# Changing a nanobody against an Actinoplanes anti-sigma factor antagonist

Target, an anti-sigma factor antagonist from Actinoplanes (possibly one domain of it): MQVGTTPAVDGVITVHAAGELDMETVDLLDHGLRAALAVPGVTMVVADLAATSFCDSSGLNMLDRFYADATAEGVAFWLDPIHPAVRRVLEIAGMAQSLTRPSRSAG

Starting nanobody, numbered sequentially rather than by an antibody scheme: EVQLVESGGGLVQPGGSLRLSCAASGGDSNYKSDGWFRQAPGKEREFVAAIYTSYGVTAYADSVKGRFTISADNSKNTAYLQMNSLKPEDTAVYYCAKRRPGNLVDWGQGTLVTVSS

Predicted starting complex, target first:
Amino acid sequence: MQVGTTPAVDGVITVHAAGELDMETVDLLDHGLRAALAVPGVTMVVADLAATSFCDSSGLNMLDRFYADATAEGVAFWLDPIHPAVRRVLEIAGMAQSLTRPSRSAG
Amino acid sequence: EVQLVESGGGLVQPGGSLRLSCAASGGDSNYKSDGWFRQAPGKEREFVAAIYTSYGVTAYADSVKGRFTISADNSKNTAYLQMNSLKPEDTAVYYCAKRRPGNLVDWGQGTLVTVSS
């Protein structure tokens, strides 16, 4: 698994992950996400999982824990874009609503 | 009322070193992260380094990786930036920032670092 971070733009930091998210690799993405959260002035962290083709329960648990920590610190977090296989797993686990893009403001 | 005080700036020759400090005063704050930013004349403020204190995870701008080291002493609410192998392009006003719960950010007033032969 490879993890990369783009520089902040208007308080938004994107973390890119490619490969499989499982027990052997979850700490790499967790570290990248927490490095993004460390930057003072960050308002949003976006995980780009378009190239993350697999996510097991260890990956789901880490994403859920990071979401809770970011929310407690007032930082928005979601996954965008998401590989179809991972979106399916999030839907089955009931996590898609909290971890994917919130409702559009056009309402 | 919390105030951040930077210190350690100054004039240094290329290849030299400086250590910046950023201390919080004026109250109890549960800081979650510390960061350093810099702004050179005529340029936008740019990120330099950050540390997430609970986990010890660090982040650095590519331009300073391997030369600068951020650290924190949570018992003193103080962050440090060790700057080694300084280059003229590191010349800037350096600002510390500290993030509190609720995504509240305190900023220092800045300390000037000049790298010139």

All structures here are computer models, and all effects on binding are predicted from them, not measured.

Round 1. The change is Y52->H in the binder's CDR2. The starting design has no reliably modeled position on the target, so Y52 has no known contacts. Modeling suggests that, upon Y52->H, the binder gains a great deal of affinity. H52 rests against target A38 and hydrogen-bonds to target E73. The compact, polar imidazole probably suits a spot between a small hydrophobic side chain and a carboxylate. This variant becomes the parent sequence, on which further changes are made.

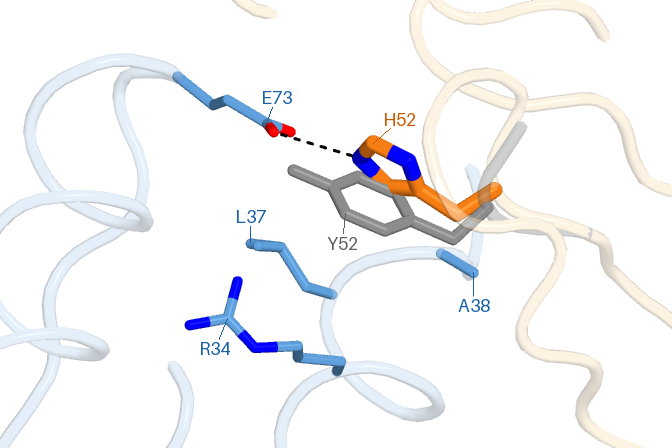
Y52->H near target R34, L37, A38 and E73, with the old side chain gray, the new one orange and target residues blue. Here and below, any dashes link polar atoms that lie close in one sampled model; the discussion ignores those that don't recur across predictions.

Round 2. V57->Y in CDR2 is paired with N103->G in CDR3. V57 lies against H31, R34 and A35 on a target helix, and N103 hydrogen-bonds to the backbone of target V42. Of the two sequences, the parent is predicted to bind far better, and it stays. Y57 misses A35, and G103 loses the hydrogen bond and only grazes target E73. Binder F37 also leaves target P40, although binder R99 gains a hydrogen bond to the target V39 backbone. Either the bulky ring or the missing amide could be responsible.

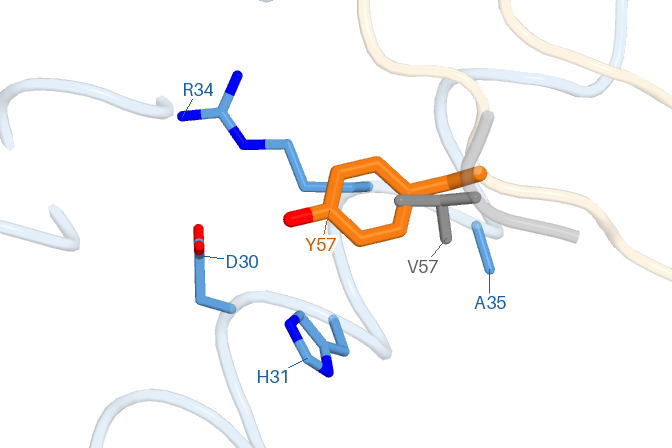
V57->Y beside target D30, H31, R34 and A35.

Round 3. The changes are S33->M in CDR1 and Y55->F in CDR2. S33 sits against target A38 and hydrogen-bonds to its backbone, while Y55 leans on target R34. When assessed in the model, the variant falls far short of the parent sequence and is dropped. It has no dependable placement on the target. Methionine is longer than serine and lacks its hydroxyl, which makes it a suspect, but this round cannot separate the two changes.

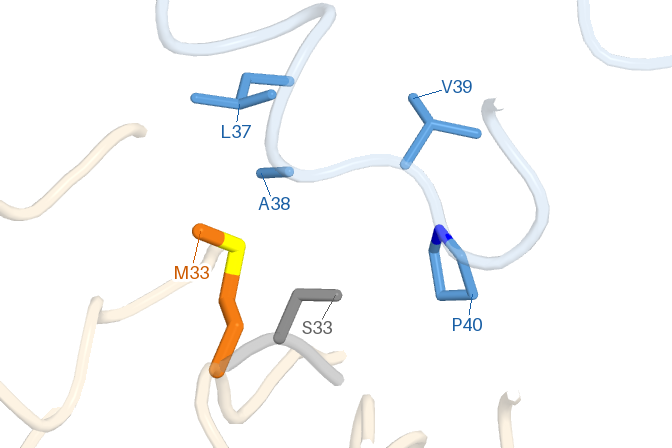
S33->M beside target L37, A38, V39 and P40.

Round 4. D34->S in CDR1 comes with H52->Y. Binder D34 only brushes target A38 and P40, while H52 touches A38 and hydrogen-bonds to E73. I read the prediction as a large loss for binding, so the parent sequence stands. S34 remains marginal, and Y52 keeps the hydrogen bond while resting against target L37, A38 and E73. These contacts do not explain the loss, though it agrees with the preference for histidine in round 1.

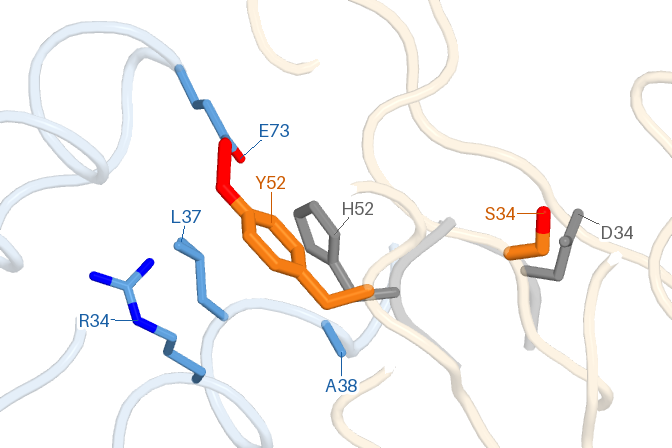
H52->Y and D34->S with target R34, L37, A38 and E73.

Round 5. This round combines G35->V in CDR1 with A50->Y in CDR2. Binder G35 skims target P40, and A50 nestles against target A38 and V39. Predicted engagement of the target wanes sharply, and neither change is kept. The model finds no convincing complex. Both changes put a larger side chain where a tiny residue lies near the target, so crowding is a plausible cause.

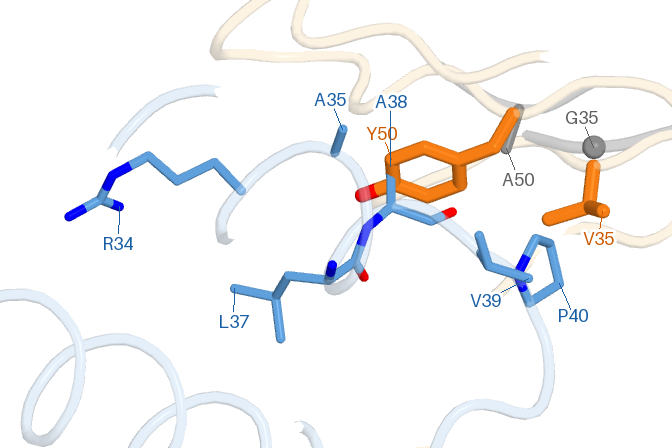
A50->Y and G35->V overlaid on the parent's pose, near target A38, V39 and P40.

Round 6. Two CDR2 changes are made, Y55->D and A59->V. Y55 contacts target R34, and A59 contacts target A35. The pair is expected to weaken the complex, and the parent sequence is retained. D55 forms a salt bridge with R34, V59 still meets A35, and binder R99 picks up target V42. An exposed salt bridge competes with water and may not repay the loss of an aromatic ring, though the larger valine could also be at fault.

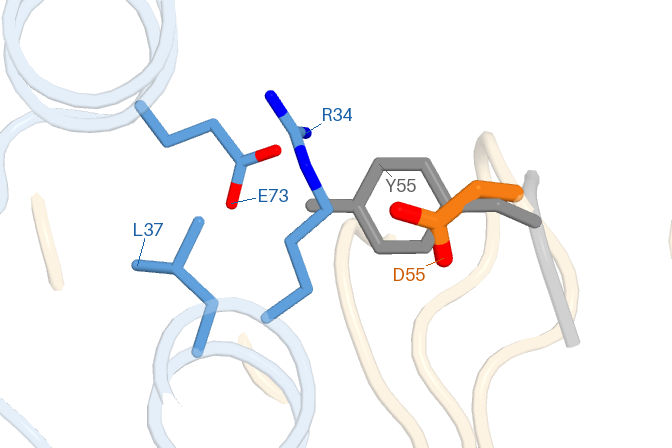
Y55->D with target R34, L37 and E73.

Round 7. D34->E is combined with H52->Y. In the parent sequence, D34 is at the fringe of target A38 and P40, and H52 engages A38 and E73. Modeling suggests that the binder loses much of its affinity, so both changes are discarded. E34 stays at the fringe, and Y52 makes the same contacts as in round 4. Keeping the negative charge at position 34 does not rescue the tyrosine variant, and again the contacts offer no explanation.

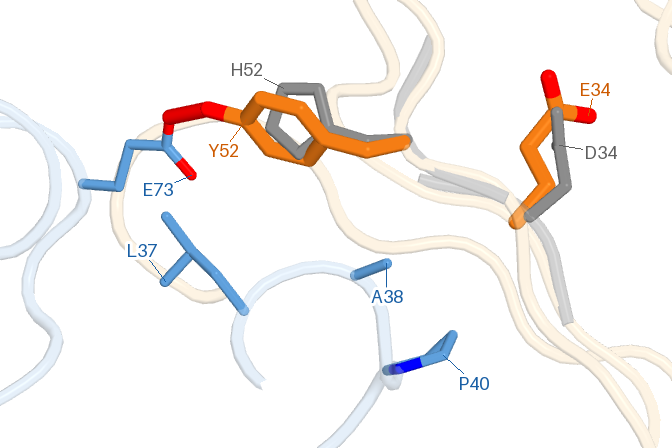
H52->Y and D34->E with target L37, A38, P40 and E73.

Round 8. The same binder positions receive D34->A and H52->N, replacing the light touch on target A38 and P40 and the ring that bonds to target E73. Between parent and variant, the parent is the better predicted binder by a wide margin, and it remains. The variant cannot be placed with any certainty. Asparagine can donate a hydrogen bond but may lack the reach or shape of histidine; removing D34 may matter too.

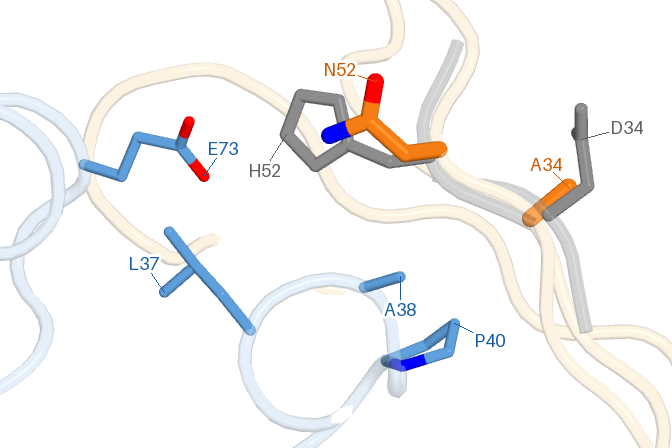
H52->N and D34->A with target L37, A38, P40 and E73.

Round 9. Y55->F is paired with R100->G in CDR3. Y55 rests on target R34, and R100 has no lasting contact with the target. On assessment, the variant is predicted to outperform the parent sequence, and it takes its place. F55 touches target D69 as well as R34, while G100 makes no steady contact. Losing the hydroxyl may let the ring settle closer, or glycine may ease the shape of CDR3. Since F55 is accommodated here, S33->M looks the likelier cause in round 3.

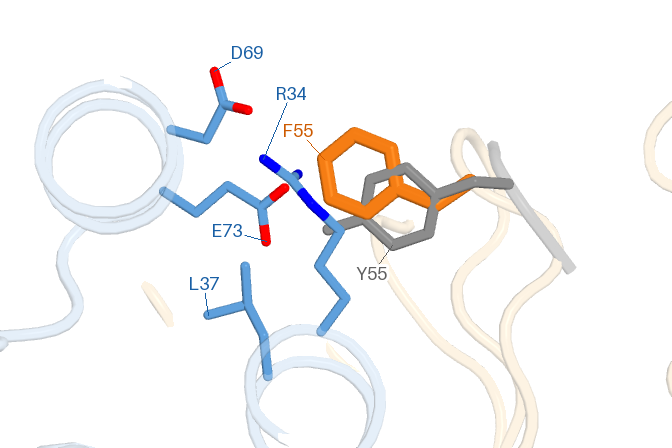
Y55->F with target R34, L37, D69 and E73.

Round 10. S29->V in CDR1 accompanies H52->Y. S29 has no steady partner on the target, and H52 now lies against target L37, A38 and E73, hydrogen-bonding to the last. As I see it, the model points to a loss for binding, and the parent sequence holds. V29 likewise has no partner and Y52 reproduces the histidine's contacts, but binder F55 loses target D69. The larger ring may displace its neighbor. Every return to tyrosine has fared worse, with or without a change at position 34.

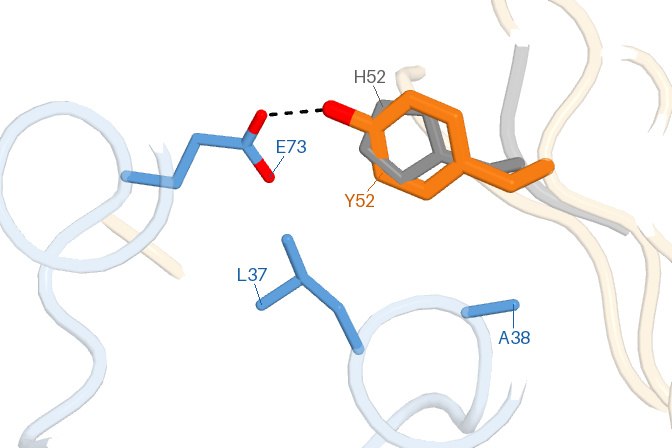
H52->Y with target L37, A38 and E73.

Round 11. Two neighbors in CDR1 change, K32->R and S33->N. K32 lies along target E73, and S33 hydrogen-bonds to the backbone of target A38. Modeled engagement of the target drops steeply, and the variant is set aside. No well-defined complex emerges. Arginine preserves the positive charge, whereas asparagine alters both the size and the hydrogen-bonding geometry at a close contact, so S33->N seems the more disruptive.

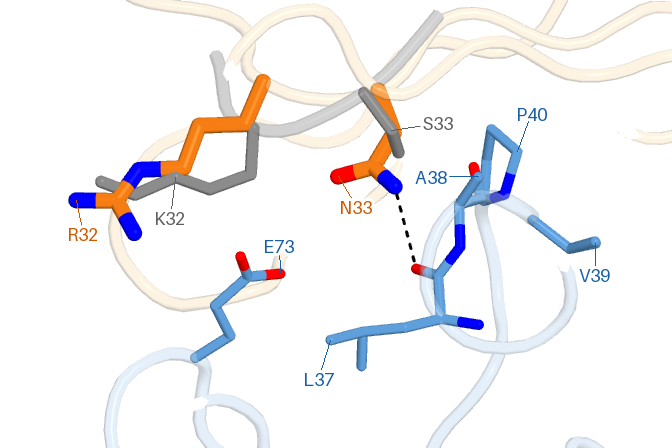
S33->N and K32->R with target L37, A38, V39, P40 and E73.

Round 12. S33->N now comes with F55->L. S33 holds the backbone of target A38, and F55 spans target R34 and D69. These changes are expected to weaken the complex greatly, and neither is adopted. The binder's position again becomes uncertain. This repeats the pattern seen with other replacements of S33, though leucine also gives up the flat ring that can lie against an arginine.

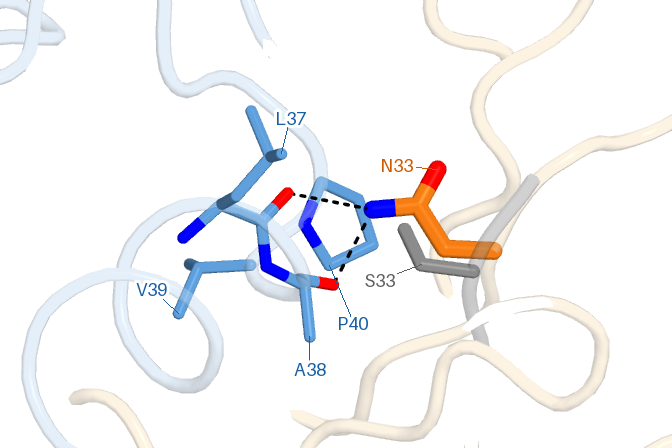
S33->N beside target L37, A38, V39 and P40.

Round 13. F55->L is combined with A97->Y at the base of CDR3. F55 contacts target R34 and D69, and A97 contacts P40 in a target loop. Modeling suggests a large loss of affinity, leaving the parent sequence in place. There is no trustworthy arrangement to inspect. Tyrosine may fill the space that P40 needs, and leucine may cover too little surface, but neither is tested alone.

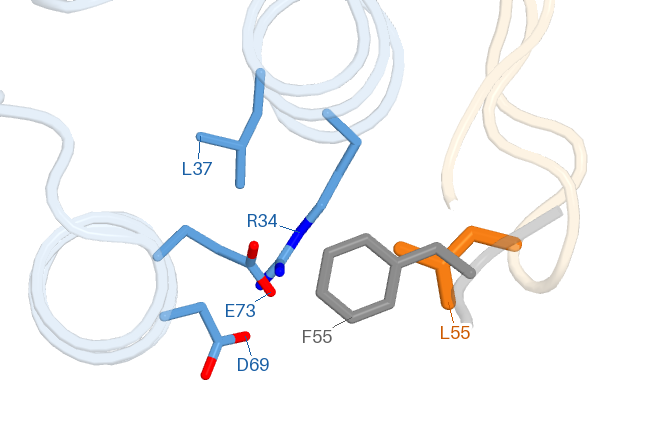
F55->L with target R34, L37, D69 and E73.

Round 14. The single change is K32->R, at the CDR1 lysine that rests against target E73. Of parent and variant, neither is predicted to be the clearly better binder, so K32 stays. R32 makes the same contact, suggesting that either long, positive side chain suits this acidic neighbor. The result also points to S33->N as the main problem in round 11.

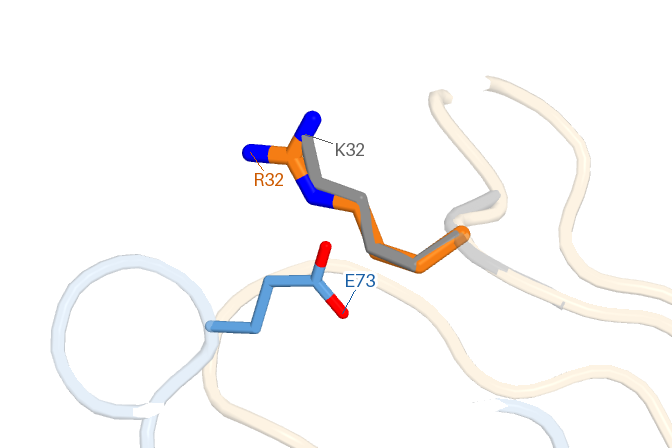
K32->R beside target E73.

Round 15. G35->A comes with R99->S in CDR3. Binder G35 is just within reach of target P40. R99 lies against P40, hydrogen-bonds to the backbone of target L37 and forms a salt bridge with target E73. Assessed computationally, the variant badly underperforms the parent sequence and is not kept. The model cannot settle on a binding mode. Serine is too short and lacks the charge to stand in for arginine, a likely cause, although the added methyl at position 35 may contribute.

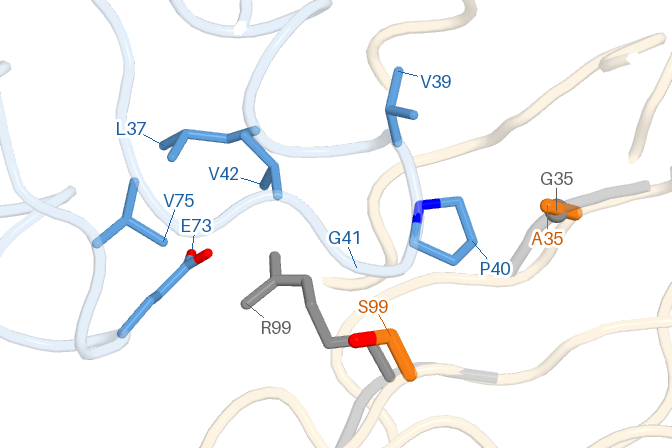
R99->S and G35->A near target L37, P40, V42 and E73.

Round 16. The changes are D34->P and, in CDR2, T58->L. Binder D34 grazes target A38 and P40, and T58 grazes target H31 and A35. My reading of the prediction is a heavy loss for binding, so the parent sequence continues. L58 stays peripheral, and P34 only brushes P40. Elsewhere, binder S33 loses both its hydrogen bond and its close fit with target A38, and binder A50 loses target V39. Proline restricts the backbone and may pull the adjacent S33 out of position.

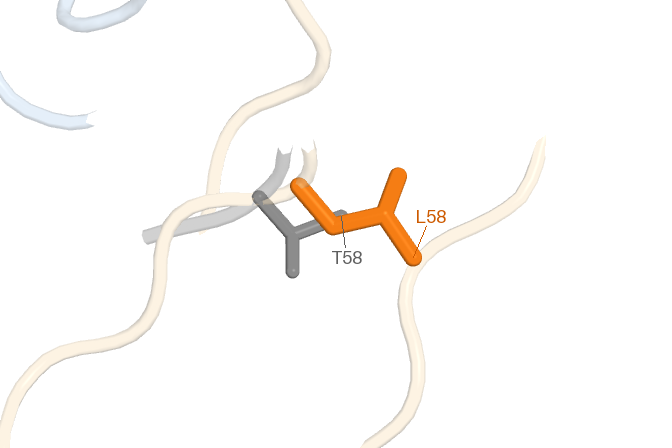
T58->L, with no target residue close enough to be drawn.

Round 17. Y31->M in CDR1 is paired with F55->W. Y31 makes no persistent target contact, and F55 lies against target R34 and D69. Predicted engagement of the target intensifies, and the variant becomes the parent sequence. W55 keeps both contacts and adds target L37, which binder H52 no longer touches, while M31 has no steady contact. The broader indole probably covers more of this patch between helices, though an indirect effect of M31 cannot be excluded.

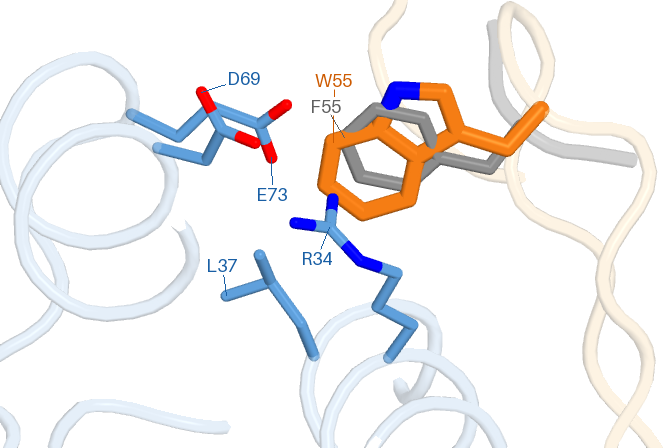
F55->W with target R34, L37, D69 and E73.

Round 18. R99->L is made alone, replacing the arginine that links the target's L37 backbone, P40 and E73. This change is expected to weaken the complex severely, and R99 is retained. The variant has no credible placement. Leucine offers hydrophobic surface but neither a salt bridge nor a side-chain hydrogen bond. Together with round 15, this suggests that the position needs arginine's reach and charged tip.

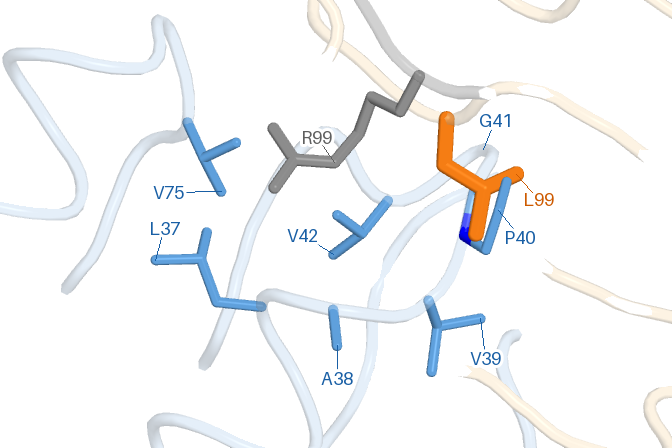
R99->L overlaid on the parent's pose, near target L37, A38, V39, P40 and V42.

Round 19. S33->K is combined with H52->F. Both old residues touch target A38, with S33 hydrogen-bonding to its backbone and H52 to target E73. Modeling suggests that the binder loses affinity dramatically, and the parent sequence is unchanged. No consistent complex is found. Lysine is probably too long for the serine's place, and phenylalanine cannot hydrogen-bond to E73, so either could account for the result.

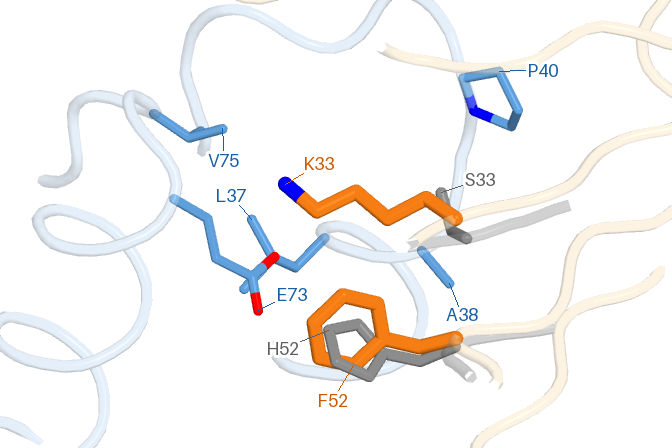
S33->K and H52->F overlaid on the parent's pose, near target L37, A38, P40 and E73.

The best design is the one from round 17. It carries Y31->M, Y52->H, Y55->W and R100->G, has a confidently modeled interface, and is predicted to bind far better than the start.

Final sequence: EVQLVESGGGLVQPGGSLRLSCAASGGDSNMKSDGWFRQAPGKEREFVAAIHTSWGVTAYADSVKGRFTISADNSKNTAYLQMNSLKPEDTAVYYCAKRGPGNLVDWGQGTLVTVSS

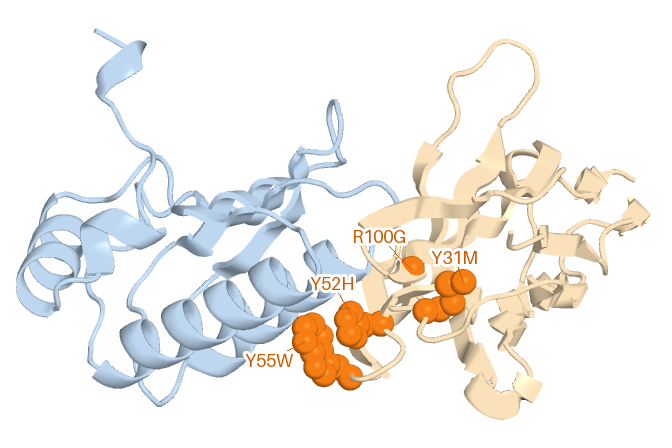
The final complex, with the target pale blue, the binder pale orange and side chains that differ from the start as orange spheres.

For this target, the predictions favor a binder that surrounds the helix end at L37 and A38 and the loop at V39 and P40, while supplying polar partners for nearby E73. The clearest preferences, each backed by a single change, are histidine over tyrosine at binder position 52 and arginine over leucine at 99; both preferred residues bond to target E73. Lysine or arginine serves at binder position 32. Position 33 appears to need a small hydrogen-bond donor, serine, for the target A38 backbone. At 55, a large aromatic ring is favored against target R34, L37 and D69, with tryptophan in the best design.

The rest of the modeled interface is mostly a close hydrophobic fit. Binder A50, V57 and A59 meet the target helix, framework F47 meets target V39, and binder F37, A97 and V105 gather around target P40. Binder N103 adds a hydrogen bond to the target V42 backbone.

The predictions argue against replacing binder H52 or R99, enlarging S33, or putting leucine or aspartate at 55. They also discourage adding bulk at G35, A50, V57 or A97, and replacing D34, including with proline. Most of these cautions come from paired changes, so the blame on any one residue remains an inference.